Student: The target is an Archease domain-containing protein, with this sequence: MNKAGFEELQHTADWALRVWAPDRAELFRQAAMGMNTLMGLKLEGQPIRRVDLQLTAEDDESLLVAFLNEILFYLEIDRIGFEDFPLKLNGNRLDAELWGKPIRSIEKPIKAVTFHNLVVQHSAEGLEARLVFDV

The starting minibinder is: MTKEEYARRAHAVVQAEHPELADVEPDLSFTKVSEDRSAGIVFLPKVKAVVVWRVISIDGDDYEFEATLRPLR

Backbone model:
Amino acid sequence: MNKAGFEELQHTADWALRVWAPDRAELFRQAAMGMNTLMGLKLEGQPIRRVDLQLTAEDDESLLVAFLNEILFYLEIDRIGFEDFPLKLNGNRLDAELWGKPIRSIEKPIKAVTFHNLVVQHSAEGLEARLVFDV
Amino acid sequence: MTKEEYARRAHAVVQAEHPELADVEPDLSFTKVSEDRSAGIVFLPKVKAVVVWRVISIDGDDYEFEATLRPLR
């Protein structure tokens, strides 16, 4: 198994994703990339907008949910998506500079990222989480 | 109107529709407003939900908001 990655979970009634990584920042990046992959997100053209994210939360679960739901906000409301997630985590703070591109297509949109059974926990790869999406 | 003021007004609409949230304050650090300021989102981590809102009409200084509580549980 690669040191970082994601996979769709097939044994659930809802859409779900398993994410793993050696550290917190890579876990968050893999979660965002996995979410895009599940949606079948296709972007086009050059970046048209820079988005600076600054998030603070009480724990990693809340920070992860906030981060991913903010990405979904831009997809739904401003009709831009991101394909790279350079971010920094310091304690309970996330900072990211994202470059937004126009959306070409989405096969299956996600409404929200939920807290359902979400725990960021230790694994053989370092960290892992299971995400459940509302579609 | 500031991003914080939009979020506060949107949260008030949700509180009127959801009395169980009467004592829940929004975390304005999670407030995001669309580029045209017609819509936004605020995260309520203590109740594991977001408020998604939009401006549906403007009559002078009177803004009408539509807001929906989206649970994340």

All structures and binding outcomes here come from computation rather than measurement.

Would R73S make the binder better?

Tutor: Probably not; predicted binding looks unchanged. The binder's last residue only grazes target T114 and H116 as arginine, and serine skims the same loop, including F115. Neither side chain seems to contribute much, so the starting design remains our reference.

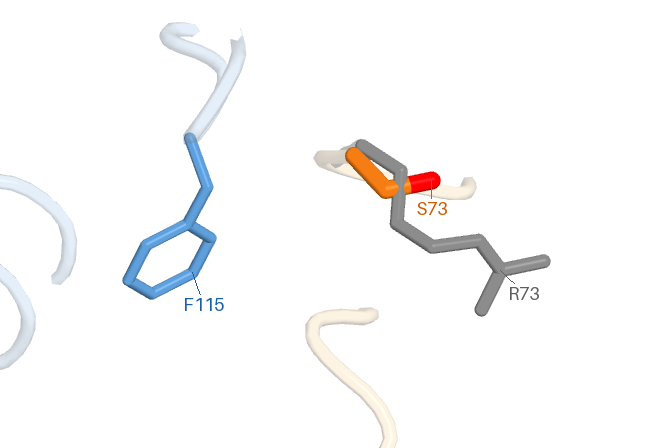
R73S is shown near target F115, with the old side chain in gray, the new one in orange and the target residue in blue. In every panel, a dashed line is a polar contact in that particular model; a bond that most other predictions lack is treated as absent in the text.

Student: Does P45M improve binding to the target?

Tutor: Yes, the predicted gain is large. Proline in this binder loop has no lasting contact with the target, whereas methionine rests against target A66, in a helix, and F115, in a loop. Its long, flexible, nonpolar side chain probably covers hydrophobic surface that proline cannot reach. This variant becomes the reference.

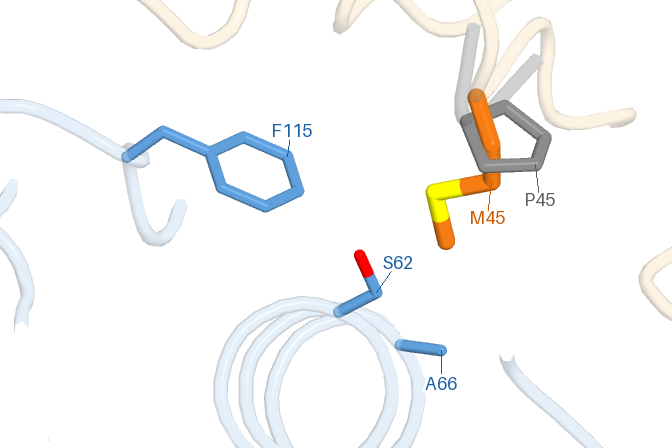
P45M is shown with target S62, A66 and F115.

Student: Do A39M, F43L and L72Q together make this a weaker binder?

Tutor: Yes, far weaker in the prediction. In the reference, A39 and F43 on the binder's second strand meet a target helix, A39 at I77 and F43 at A66 and N69. Binder L72 lies against target F115, and their backbones share a hydrogen bond. The variant cannot be placed reliably on the target, so its contacts are unknown and no single mutation can be blamed. The reference stays.

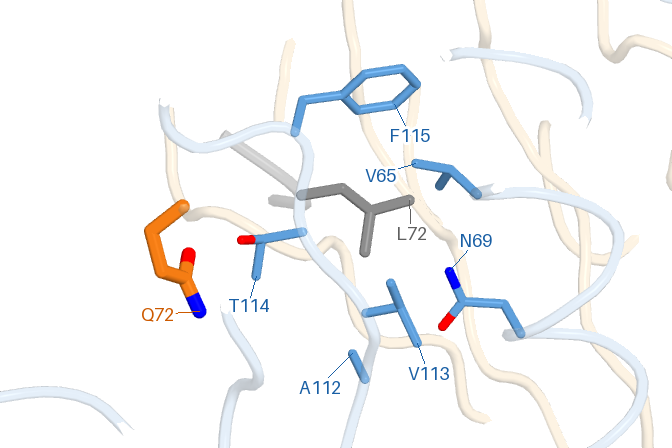
L72Q is shown with target V65, N69 and A112 through F115, with the variant laid onto the reference pose.

Student: Would V33L make the binder better?

Tutor: Probably not; it is predicted to bind about as well. Valine and leucine at this spot on the binder's first strand both just brush target F73, so the extra carbon seems to add little. We keep valine.

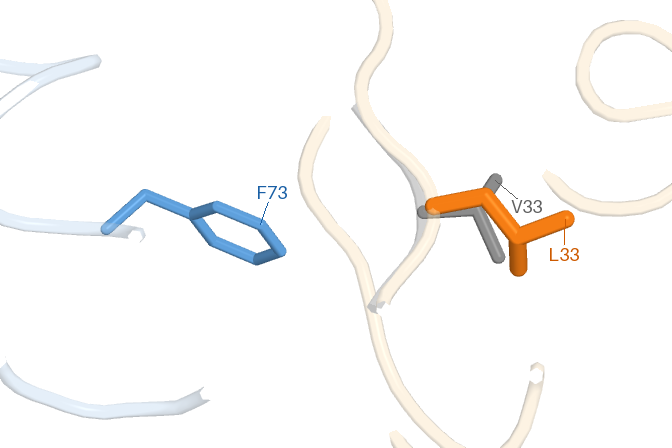
V33L is shown beside target F73.

Student: Does combining V33F, R70T and L72V improve binding?

Tutor: No, it makes predicted binding much worse. Besides the light touch of V33 on target F73, the reference has R70, on the binder's fourth strand, hydrogen bonding to the backbone of target K111, and L72 against target F115. Shorter side chains at 70 and 72 might loosen that region, but the variant has no trustworthy pose and the mutations' effects cannot be separated. None is kept.

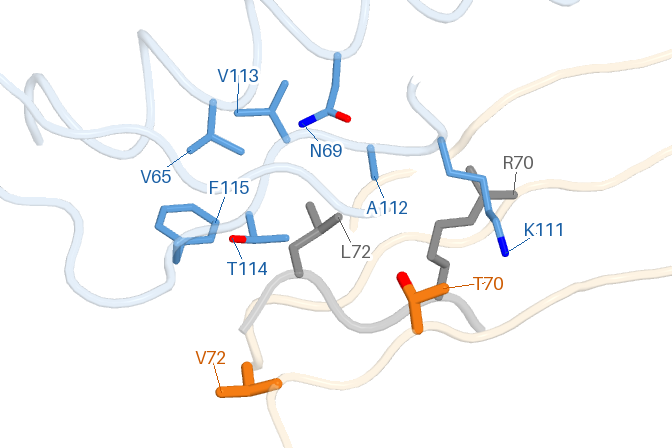
L72V and R70T are overlaid on the reference pose, near target V65, N69 and K111 through F115.

Student: Does F43N make this a weaker binder?

Tutor: Yes, it is predicted to be much weaker. The phenylalanine ring sits against target A66 and N69, while the smaller, polar asparagine makes no consistent contact. Binder R70 gains a salt bridge to target E76, but that apparently cannot make up for losing the ring's packing on the helix. F43 stays.

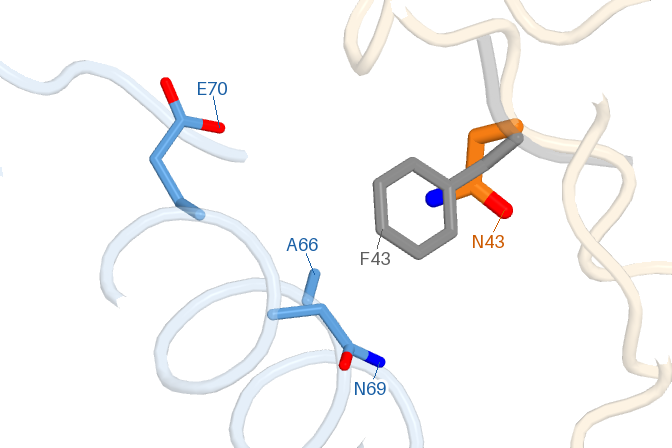
F43N is shown with target A66, N69 and E70.

Student: Would I41L make the binder better?

Tutor: Probably not; the prediction hardly moves. From the binder's second strand, either side chain presses against target F73. They are equal in size and both nonpolar, and this contact seems to tolerate the different branching. The reference keeps I41.

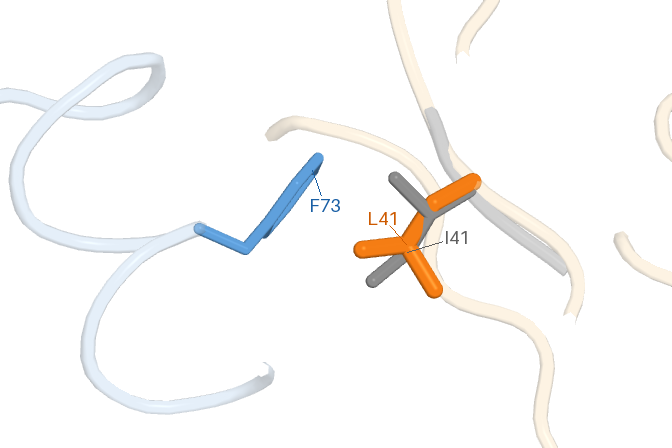
I41L is shown beside target F73.

Student: Does K48R improve binding to the target?

Tutor: No, it is computed to be roughly neutral. Lysine on the binder's third strand leans on target F115, and so does arginine. Each offers the ring a long chain with a positive tip, which may make them interchangeable here. K48 is retained.

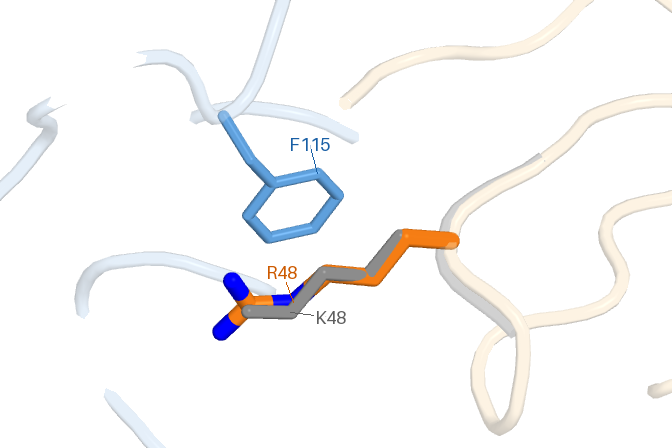
K48R is shown beside target F115.

Student: Do K32L, M45Q and R70D together weaken the binder?

Tutor: Yes, predicted binding falls sharply. In the reference, K32 on the binder's first strand contacts target E70 and F73, with a salt bridge to E70. Binder M45 covers target A66 and F115, and binder R70 bonds to the backbone of target K111. Glutamine is more polar than methionine, and aspartate cannot donate hydrogen bonds as arginine does. Either could matter, but the variant's placement is too uncertain to tell, and the reference stands.

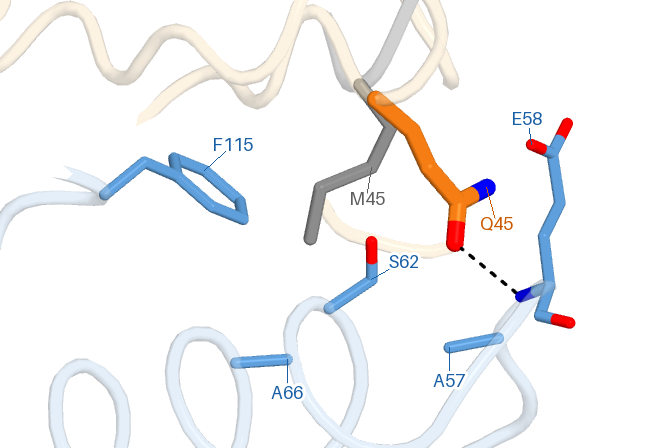
M45Q is shown with target A57, E58, S62, A66 and F115.

Student: Would V33L, V50L and P71D together make the binder better?

Tutor: Probably, yes; predicted binding improves. L33 grazes target F73 as valine does. On the binder's third strand, L50 just reaches target N69, where V50 has no regular contact. Position 71, on the fourth strand, has none with either residue. These small differences do not explain the gain. Since V33L alone is neutral, V50L, P71D or some combination is presumably responsible. All three enter the new reference.

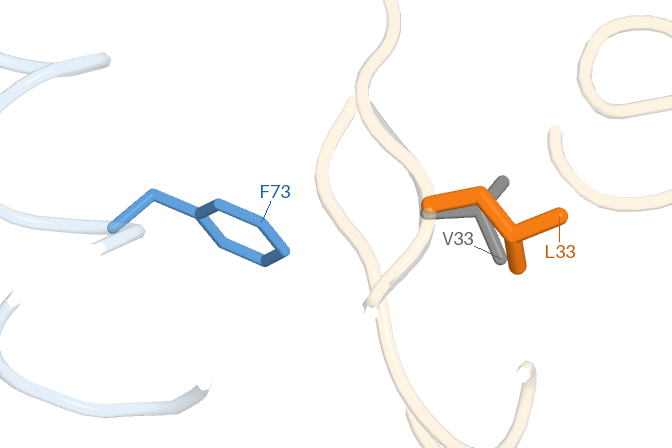
V33L is shown with target F73.

Student: Does L33T improve binding to the target?

Tutor: No, it makes modelled binding worse. Both residues only skim target F73, so the contacts offer no clear reason. Threonine is shaped much like valine, which does about as well as leucine, so its polar hydroxyl is a likelier cause than its size. L33 stays.

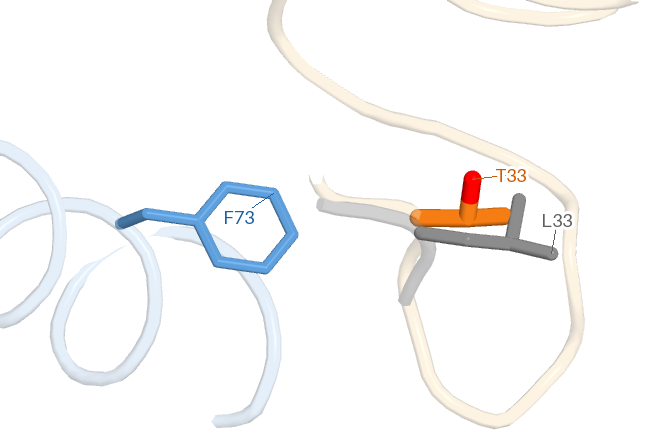
L33T is shown beside target F73.

Student: Does K32A make this a weaker binder?

Tutor: No, a stronger one, according to the prediction. Alanine gives up lysine's contact and salt bridge with target E70, keeps target F73 and adds Y74. Elsewhere, binder I41 now meets target E70, binder M45 reaches target S62, and binder R70 settles against target K111. A small side chain may let the binder sit more snugly on the helix, outweighing the lost charge pair. This variant becomes the reference.

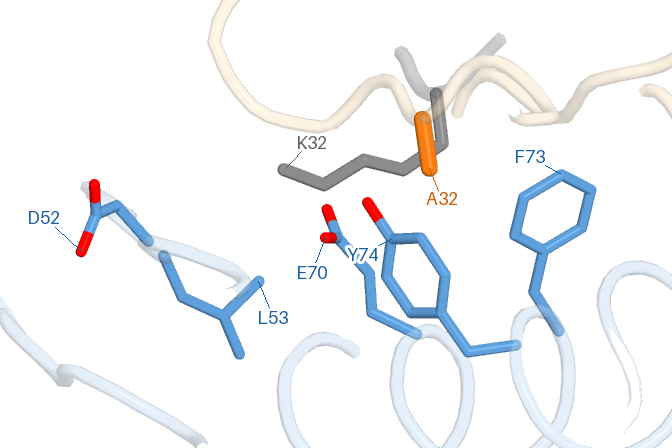
K32A is shown with target D52, L53, E70, F73 and Y74.

Student: Would L72Q on its own make the binder better?

Tutor: Probably not; it looks worse in the prediction. Glutamine in this binder loop preserves both the backbone hydrogen bond and the packing with target F115, and binder F43 even picks up target V65. No lost contact accounts for the drop, though a polar amide may be a poorer neighbor for the aromatic ring than leucine is. We keep L72.

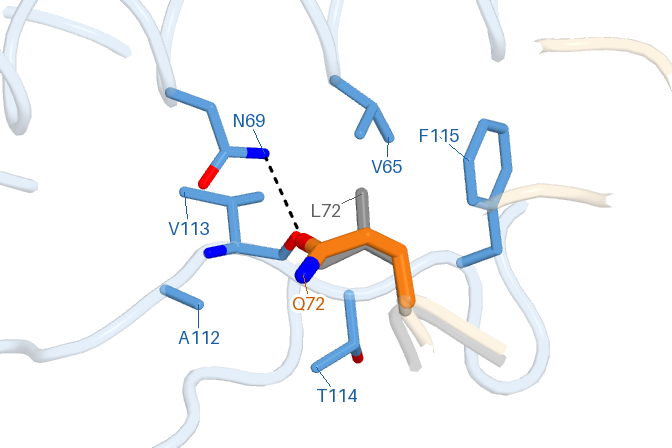
L72Q is shown with target V65, N69 and A112 through F115.

Student: Does S34L improve binding to the target?

Tutor: No, binding is expected to be far worse. Serine, in a binder loop, lightly touches target F73, I77 and D78. With leucine there is no dependable model of the complex. There may be too little room beside the helix for a bulky side chain, but that is an inference from the serine's position. S34 stays.

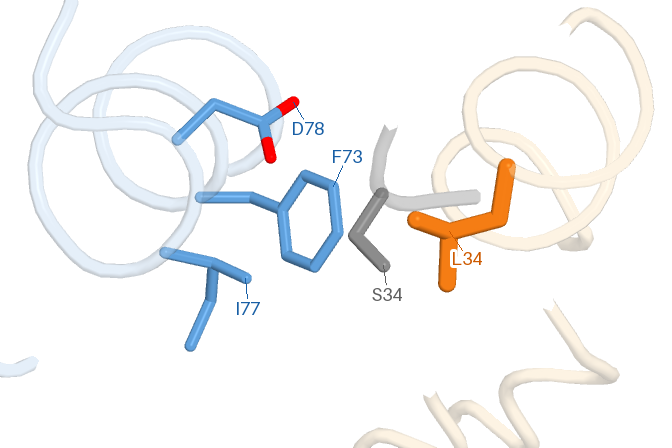
S34L is overlaid on the reference pose, with target F73, I77 and D78.

Student: Does G40V make this a weaker binder?

Tutor: Yes, by a wide predicted margin. Glycine and valine on the binder's second strand each make only glancing contact with target F73, but the surroundings shift. Binder I41, M45 and R70 lose their packing against target E70, S62 and K111, respectively. Binder A32 gains target E70 and binder S34 gains target F73, while binder D36 comes close to target D78, another negative charge. The added bulk plausibly nudges the binder into a poorer fit, so G40 is kept.

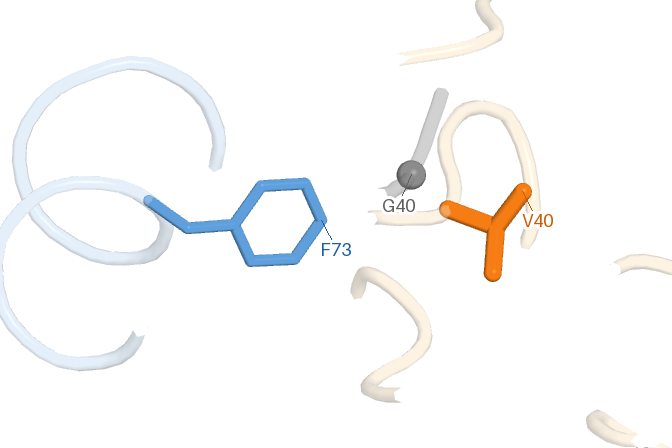
G40V is shown beside target F73.

Student: Would E35Q make the binder better?

Tutor: Probably not; computed binding is about the same. In this binder loop, glutamine loses glutamate's salt bridge to target R49 but still lies against that residue, and the backbone hydrogen bond with target D78 persists. The charge itself seems to matter little. The reference keeps E35.

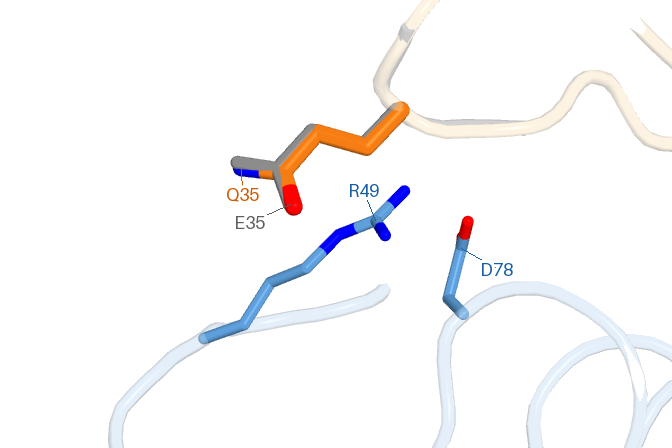
E35Q is shown with target R49 and D78.

Student: Which design ranks highest overall?

Tutor: The one carrying K32A, V33L, P45M, V50L and P71D. It is predicted to bind far better than the start, with a confidently modelled interface. Its sequence is: MTKEEYARRAHAVVQAEHPELADVEPDLSFTALSEDRSAGIVFLMKVKALVVWRVISIDGDDYEFEATLRDLR

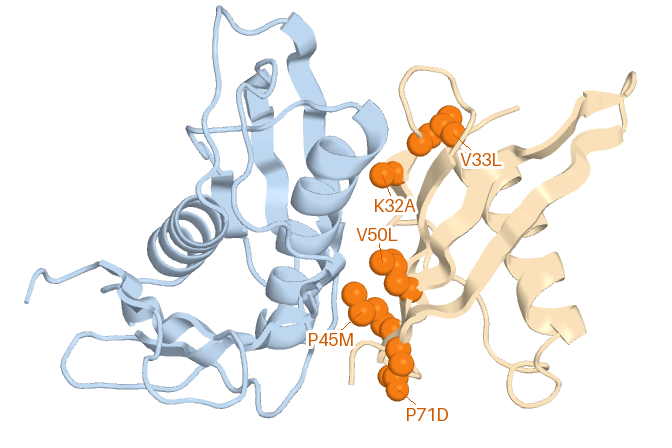
The whole final complex is shown with the target in pale blue, the binder in pale orange and the side chains that differ from the start as orange spheres.

Student: What does this target want from a binder?

Tutor: The predictions favor close, largely nonpolar packing along the target helix from S62 to Y74 and around target F115. On the binder, that means phenylalanine at 43, methionine at 45 to span helix and loop, leucine at 72, and isoleucine or leucine at 41. Lysine or arginine serves at 48, and glutamate or glutamine at 35. Binder F30, against target L55 to A57, L63 and A66, and binder R70, at target K111, also carry the interface, though neither is tested alone. L50 and D71 are supported only as part of a group.

The predictions also favor small binder residues near target F73: alanine at 32, serine at 34 and glycine at 40. They argue against bulk at 34 or 40 and against polar replacements at 33, 43 or 72. On this surface, a close fit appears to count for more than keeping or adding a salt bridge.